# Tuning an antibody Fv against a phage gp6-like connector protein

The target is a phage gp6-like head-tail connector protein from Alphaproteobacteria. The site considered here spans several helices and the loops beside them, mixing hydrophobic and charged side chains.

Target sequence: MATLVSLAQVNSALRLDLEGTEPDFSTDERSPDVLLKIKQAEDICLDFIQPKPDPAWTADDAPGRVTAAIIVAVGCLLDESEDSLAMISGLSGVNVDQRNPIAALLWRLRKPSMA

Starting Fv: VH: QVQLVQSGAEVKKPGASVKVSCKAFGYRFILYPMHWVRQAPGQGLEWVGWILPADGETNYAQKFQGRVTMTRDTSISTAYMELSRLRSDDTAVYYCARGFYWLKAFDIWGQGTMVTVSS VL: DIQMTQSPSSVSASVGDRVTIACRASESIGNELNWYQQRPGKAPQLLIYAASNLYSGVPSRFSGSGSGTDFTLTINSLQPEDFATYYCQQSKYESSTFGGGTKLEIK

Here is the predicted structure of the unmutated complex.
């Protein structure tokens, strides 16, 4: 299954210093968890964007603000601090604060919910 | 430990430009907005603008629009503020500050950079 | 722009006193008001965010209240290190604004 951002992109942007070589950094025990969080972050960001792109984006054509938002979301999921997880949970529901860093990156790709 | 370390004091002549740096330590730089706030001697605090490190998006106070440029280098976790066409009333301490609770409050502040503009 | 008005501009008090500082916004900002302490020659430090939430490490003698347009910072049982300037800040809009400051001086 293809993701919109790679493990290498996340490793570089978040400065994780994963052991091993591109693309999978297989000697680092953290790599499977980071990959899982990339998939989770992608789902969260795409669920926020309305309407979703048709046809779906690939790693080659996803907007830079989408890949930036996914990387920020991965960072939040990895940190697991109260503040970081609040950024993730704050993307849900009807009262999204558009100053949420993830929401700010994605806002222009989203139609307001109503009136 | 979480901290912001700014570049040293600057003395400039009117009409020149100044670029102040702010290096972040102890947290993931791209996760939080970076704000710039200034304080003229004996005066209150004045917001200059913010930058989102993840994609470089900026927002400037109208007073500074056209004279301020905020940038960042994510590879070294550093934000920059450049102010051009300096005037004597730009003399101030310039602070960088990390946005906390999204963009709402500023929880970590740099030590400040004194910029003096004089003939 | 939202105008933030602090009062008083200065106050003299003694160690052990209770002090209240007011901040008024020119329009409703809900609970999106923050308080900072600035000691002479130092950067500001966050005390209170979202009107009433005490920032980590801030002594419990500090408290914040209010919503809408009228907000207060209260310091119970002043300590010597509390003599500083206090600023409110609205954070409802991207273009944040600060109050003019309240200088707390020793009597």
């Amino acid at each position: 299954m293809a993701t919109l951002v790679s493990l290498a992109q996340v490793n570089s942007a978040l400065r994780l210093d994963l052991e091993g070589t591109e693309p999978d950094f297989s000697t680092d025990e953290r790599s499977p968890d980071v990959l899982l969080k990339i998939k989770q972050a992608e789902d969260i960001c795409l669920d926020f964007i309305q309407p979703k792109p048709d046809p779906a984006w690939t790693a080659d054509d996803a907007p830079g603000r989408v890949t930036a938002a996914i990387i920020v979301a991965v960072g939040c999921l990895l940190d697991e601090s109260e503040d970081s997880l609040a950024m993730i949970s704050g993307l849900s529901g009807v009262n999204v604060d558009q100053r949420n860093p993830i929401a700010a990156l994605l806002w222009r790709l989203r139609k307001p919910s109503m009136a | 430990q979480v901290q912001l370390v700014q570049s040293g004091a600057e003395v400039k002549k009117p009409g020149a430009s100044v670029k102040v740096s702010c290096k972040a330590f102890g947290y993931r730089f791209i996760l939080y907005p970076m704000h710039w706030v200034r304080q003229a001697p004996g005066q209150g605090l004045e917001w200059v603008g913010w930058i989102l490190p993840a994609d470089g998006e900026t927002n400037y106070a109208q007073k500074f629009q056209g004279r301020v440029t905020m940038t960042r280098d994510t590879s070294i976790s550093t934000a920059y503020m450049e102010l051009s066409r300096l005037r004597s009333d730009d003399t101030a301490v310039y602070y960088c500050a990390r946005g906390f609770y999204w963009l709402k409050a500023f929880d970590i502040w740099g030590q400040g950079t004194m910029v003096t503009v004089s003939s | 722009d939202i105008q933030m008005t602090q009062s008083p501009s200065s106050v003299s008090a003694s160690v052990g006193d209770r002090v209240t500082i007011a901040c008024r916004a020119s329009e409703s900002i809900g609970n999106e008001l923050n308080w900072y302490q600035q000691r002479p020659g130092k950067a500001p430090q966050l005390l209170i965010y979202a009107a009433s939430n005490l920032y980590s490490g801030v002594p419990s003698r500090f408290s914040g209240s209010g919503s809408g347009t009228d907000f207060t910072l209260t310091i119970n049982s002043l300590q010597p290190e509390d003599f500083a300037t206090y600023y409110c800040q609205q954070s409802k809009y991207e273009s944040s604004t600060f109050g003019g400051g309240t200088k707390l001086e020793i009597k």

All binding results described here come from a model, as do the structures, and none has been measured. Numbering runs sequentially along each chain, with no antibody scheme, and binder residues are marked VH or VL. Each variant is compared with its parent, the best design up to that point.

## Across the CDR loops

What does VL Y55F do in CDR-L2? Predicted binding is about the same, and the parent stays. The mutation removes only a hydroxyl group, but neither design can be placed reliably on the target, so there are no contacts to compare.

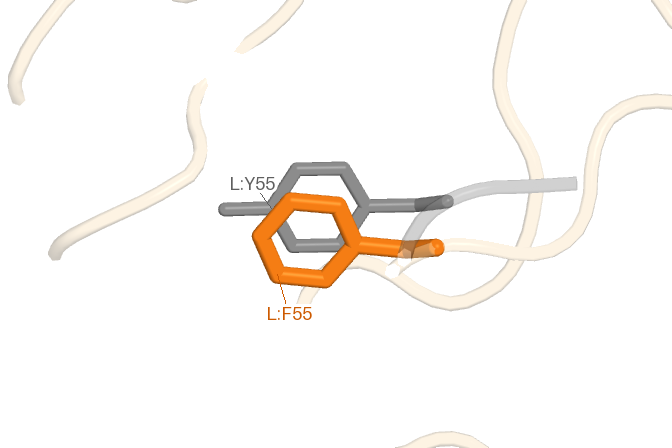
VL Y55F, with no target residue near enough to draw; close-ups show the old side chain in gray, the new one in orange and target residues in blue. Only one of the repeated predictions is pictured each time, with dashes for its possible hydrogen bonds; some don't hold up in repeat predictions, and the text doesn't count them.

How does VH Y101T fare in CDR-H3? It underperforms in silico and is dropped. A large aromatic ring gives way to a short, branched side chain. Lost packing surface is a plausible cause, though the binding geometry remains uncertain.

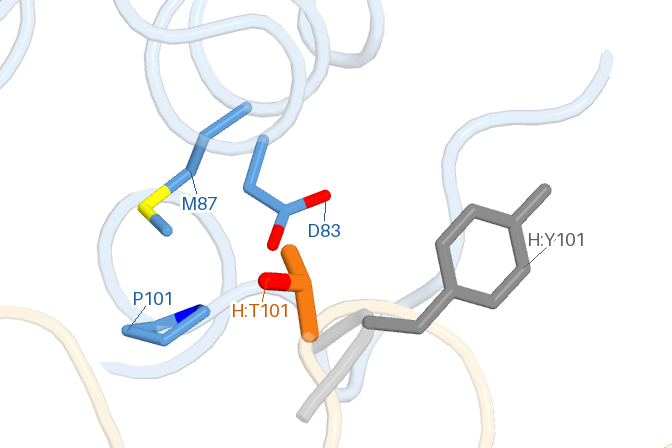
VH Y101T with target D83, M87 and P101.

What about VH A54I in CDR-H2 together with VL K92D in CDR-L3? Predicted affinity is lower, so the starting design remains the parent. One mutation adds bulk and the other reverses a charge. With both made at once and no dependable pose, neither can be singled out.

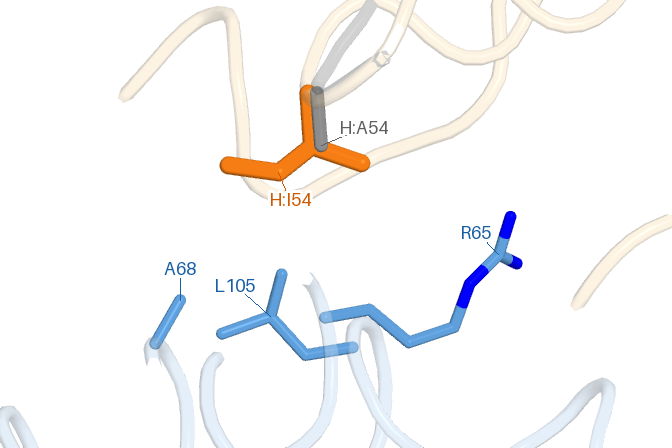
VH A54I near target R65, A68 and L105, with the parent laid onto the variant's pose.

## CDR-H1 and its neighboring loops

What happens with VH P33F in CDR-H1? Predicted binding is far stronger, and this variant becomes the parent. The Fv now takes a well-defined position, with VH F33 resting against target R99 and P101. A flat aromatic ring suits both arginine's long side chain and proline's ring, which probably explains the gain. Removing the binder's proline may also relax the loop backbone.

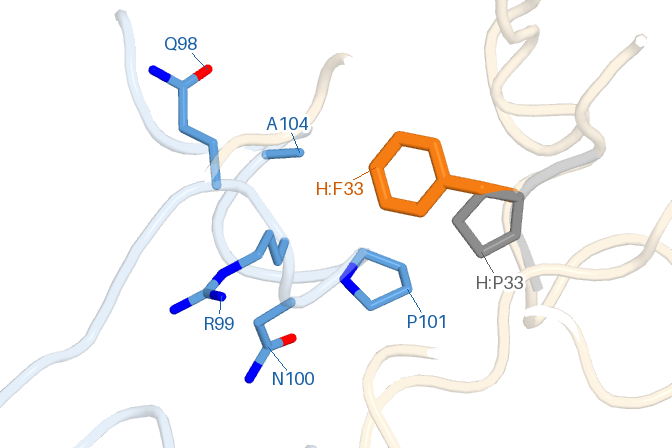
VH P33F with target Q98, R99, N100, P101 and A104.

How does the Fv respond to VH F33V plus VH L52E in CDR-H2? The modelled interface deteriorates sharply, and the pair is discarded. In the parent, VH F33 covers target R99 and P101, while VH L52 lies against target P101 and L105. The variant has no reliable placement. Shrinking the ring and putting a charge on a hydrophobic patch could each contribute.

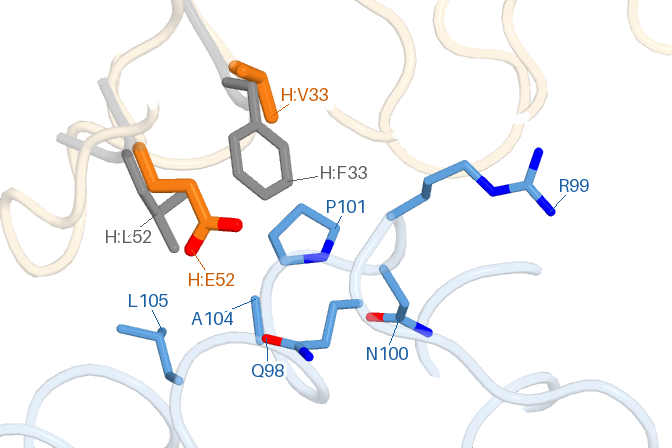
VH F33V and L52E laid onto the parent's pose, near target R99, P101, A104 and L105.

What comes of pairing VH F33R with VH Y101F? This variant is predicted to bind more weakly and is not kept. VH R33 still touches target R99 and hydrogen bonds to its backbone, but leaves P101. VH F101 gives up target A86 and picks up D97 and P101. Farther off, VH K104 gains a salt bridge to target D97, while VH R28 loses its hydrogen bond to target L14. The missing ring at VH 33 may be the cost, though the pair does not isolate it.

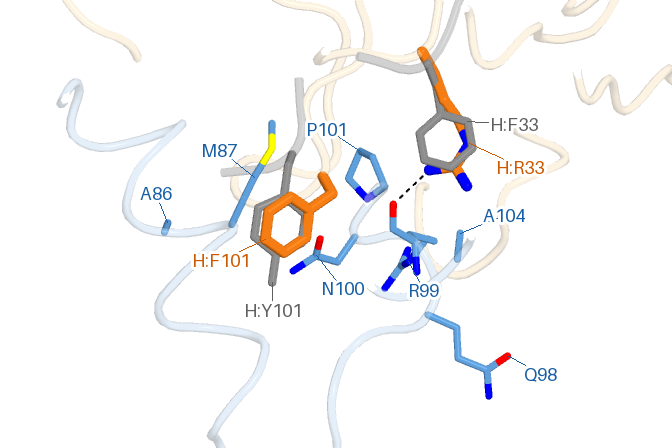
VH F33R and Y101F with target A86, M87, R99, N100 and P101.

Where do VH R28T and VH Y101H lead? Predicted affinity is far lower, and the parent stands. Its VH R28 forms a salt bridge with target D79 and a hydrogen bond to the L14 backbone, while VH Y101 nestles among target A86, M87, R99 and N100. The variant no longer settles into a trustworthy pose. Histidine may fill that space poorly, and threonine may lack the reach, but their effects cannot be separated.

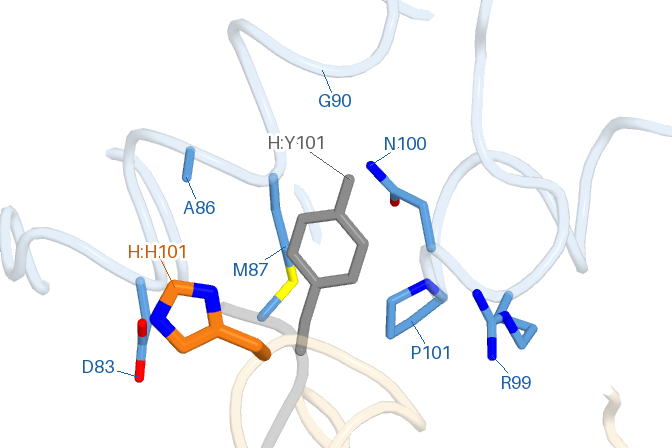
VH Y101H with target D83, A86, M87, R99 and N100.

## Around target D83 and R99

What is the effect of VH F100R in CDR-H3? It outperforms the parent in silico and takes its place. Phenylalanine simply leans on target D83, whereas arginine keeps that contact and adds a salt bridge. The carboxylate seems to prefer a polar partner to a hydrophobic ring, enough to outweigh VH Y32 losing touch with target M87.

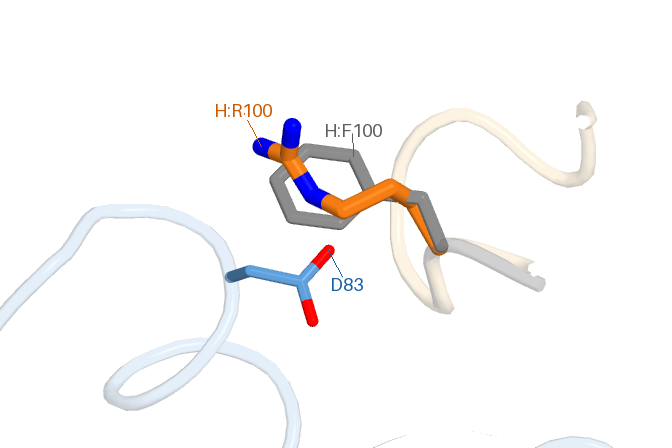
VH F100R beside target D83.

Does VH F33Y change anything? Predicted binding is essentially level, so phenylalanine stays. Tyrosine holds the same contacts with target R99 and P101 and adds a hydrogen bond to the R99 backbone. VH L31 and Y101 also gain packing, without evident benefit. The ring common to both residues is probably what matters.

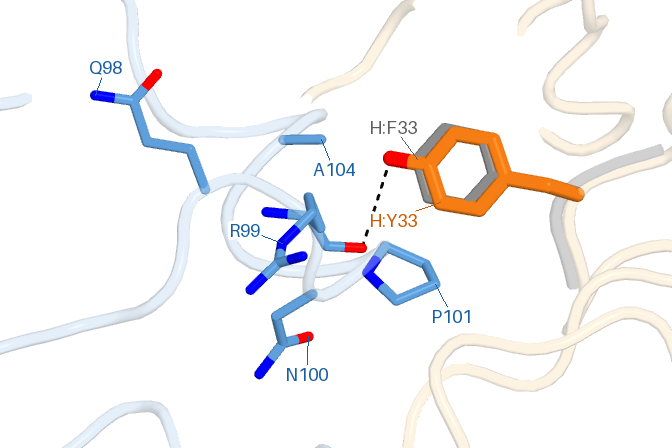
VH F33Y with target Q98, R99, N100, P101 and A104.

What follows from VH R100S combined with VL K92S? The variant is predicted to bind more tightly, and both mutations pass into the new parent. VH S100 replaces the salt bridge to target D83 with a hydrogen bond. VL K92 had a backbone hydrogen bond to target R99, which VL S92 only grazes.

Elsewhere, VH Y101 reaches target D97, and VH K104 no longer has its positive charge close to that of target R99. However, VH D107 and VL E32 now sit near like charges, target D83 and D97 respectively. These mixed changes do not clearly explain the gain. Less positive charge near target R99 may help, but neither serine can be credited alone.

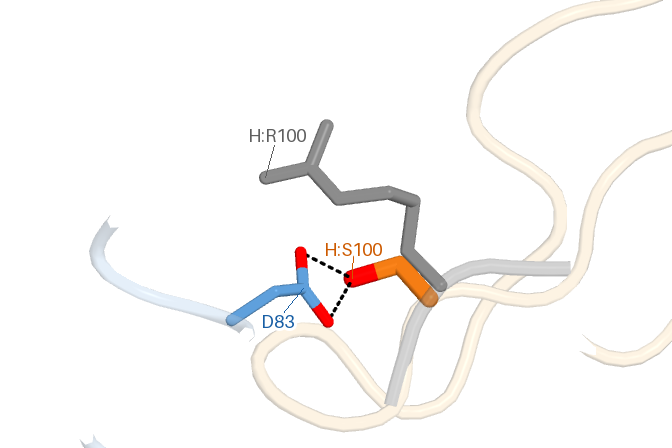
VH R100S beside target D83.

## CDR-L3 and the heavy-chain loops

How do VH Y101F and VL Y93D fare together? Predicted affinity holds about steady, and the parent is retained. VH F101 reproduces tyrosine's packing and its backbone hydrogen bond to target D83, suggesting that the hydroxyl is dispensable. VL D93 loses the ring's contact with target Q98 and just brushes R99. A new salt bridge between VH E57 and target R108 may offset that loss.

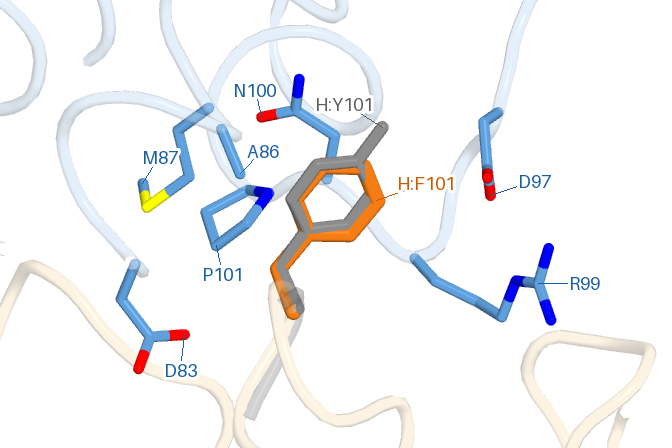
VH Y101F with target D83, A86, M87, D97, R99 and N100.

What about VL S91T with VL Y93F, both in CDR-L3? The pair performs much like the parent in silico and is not adopted. VL 91 hydrogen bonds to target R99 through its backbone, which threonine does just as serine did. VL F93 preserves the ring against target Q98. VH A54 slips away from target L105 at no apparent cost.

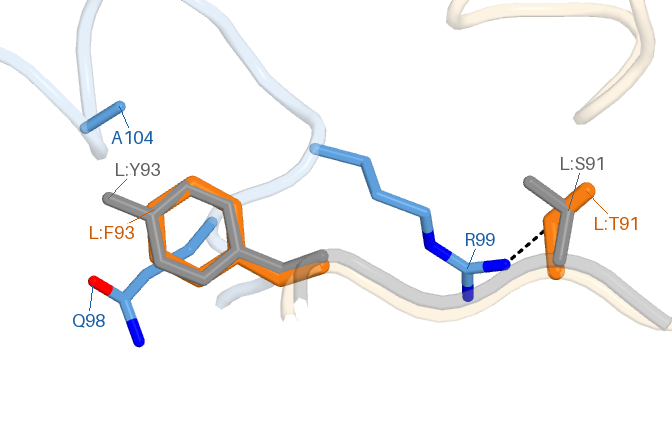
VL S91T and Y93F with target Q98, R99 and A104.

What do VH R28N and VL S91Y bring? Predicted binding hardly moves, leaving the parent in place. VH N28 keeps the hydrogen bond to the target L14 backbone but loses the salt bridge and packing with D79. VL Y91 retains its backbone bond to target R99 and now also lies against that residue. Either the salt bridge is worth little or the new packing compensates.

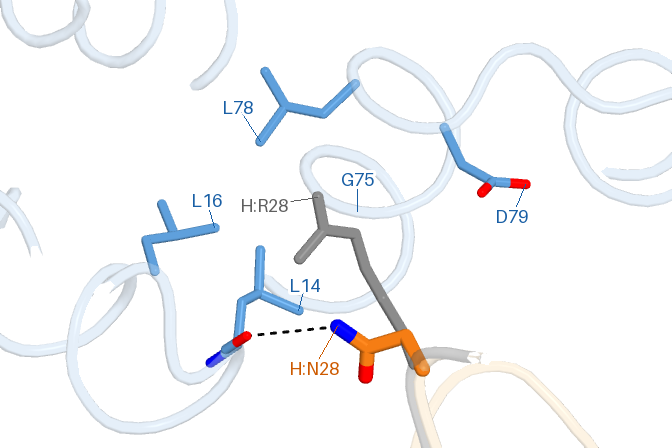
VH R28N with target L14, L16, G75, L78 and D79.

And VL Y93F by itself? Predicted affinity is about the same, so tyrosine remains. Either ring sits against target Q98, which suggests that the hydroxyl contributes little here.

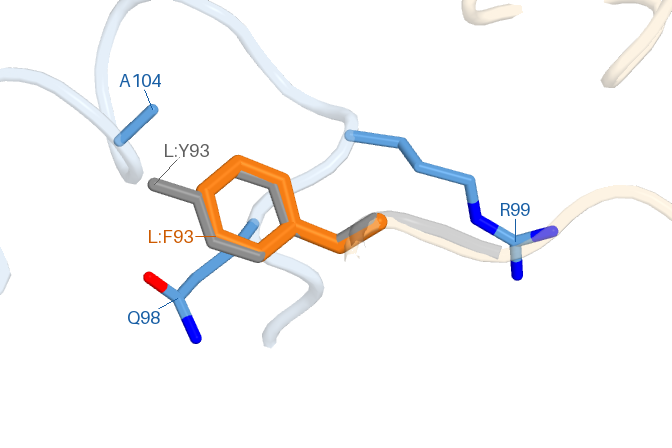
VL Y93F with target Q98, R99 and A104.

## The helical face from target V72 to M87

What happens when VH L31Y in CDR-H1 joins VH W102K in CDR-H3? The modelled interface deteriorates, and neither mutation is carried forward. VH L31 touches target V72 and G75. Tyrosine leaves V72, spreads over G75, C76, D79 and M87, and hydrogen bonds to D79 and the backbone of G75 and C76.

VH K102 gains a salt bridge with target E82 but loses tryptophan's packing and backbone hydrogen bond to D83. VH S100 and Y101 lose their hydrogen bonds to target D83 as well, although VH Y32 gains one. The loosened hold of CDR-H3 may outweigh the new polar contacts, but either mutation could be responsible.

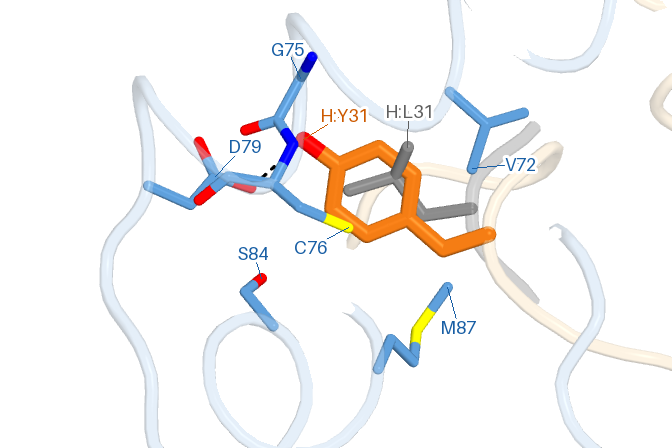
VH L31Y with target V72, G75, C76, D79, S84 and M87.

## The whole interface

The best design overall carries VH P33F, VH F100S and VL K92S, and its predicted binding is far stronger than that of the starting Fv.

Final Fv: VH: QVQLVQSGAEVKKPGASVKVSCKAFGYRFILYFMHWVRQAPGQGLEWVGWILPADGETNYAQKFQGRVTMTRDTSISTAYMELSRLRSDDTAVYYCARGSYWLKAFDIWGQGTMVTVSS VL: DIQMTQSPSSVSASVGDRVTIACRASESIGNELNWYQQRPGKAPQLLIYAASNLYSGVPSRFSGSGSGTDFTLTINSLQPEDFATYYCQQSSYESSTFGGGTKLEIK

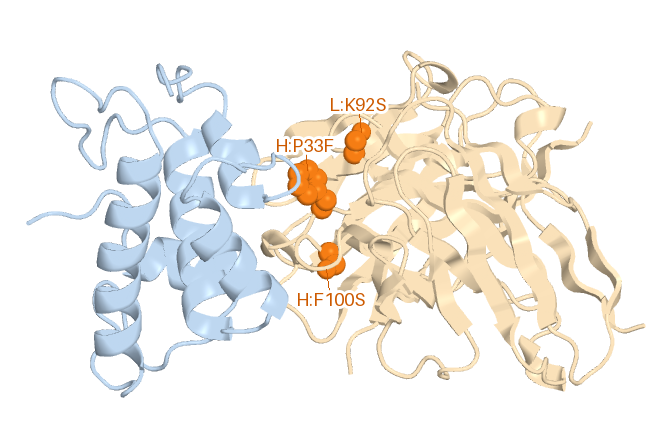
The final complex, with the target in pale blue, the binder in pale orange and side chains that differ from the start as orange spheres.

Above all, the predictions favor an aromatic ring at VH 33, phenylalanine or tyrosine, against target R99 and P101. Beside it, the favored designs keep hydrophobic VH L52 over target P101 and L105.

In CDR-H3, they favor a polar partner for target D83 at VH 100: arginine beats phenylalanine, and serine does better still when paired with VL S92. VH 101 appears to want tyrosine or phenylalanine to span target A86 and M87 and the loop around R99. The best design also keeps VH W102 against target E82, D83 and A86, and VH L31 on target V72 and G75.

The edges look more permissive. VL 91 binds target R99 through its backbone and accepts different side chains in the combinations tried, while VL 93 takes tyrosine or phenylalanine equally well. At VH 28, both arginine and asparagine reach the target L14 backbone.

The predictions argue against proline at VH 33 and threonine at VH 101. Paired mutations also cast doubt, less directly, on valine or arginine at VH 33, an acid at VH 52, histidine at VH 101 and lysine at VH 102. Extra hydrogen bonds and salt bridges do not reliably raise predicted affinity, so the safer course is to preserve the aromatic packing around target R99 and P101 and the hold of CDR-H3 on target D83.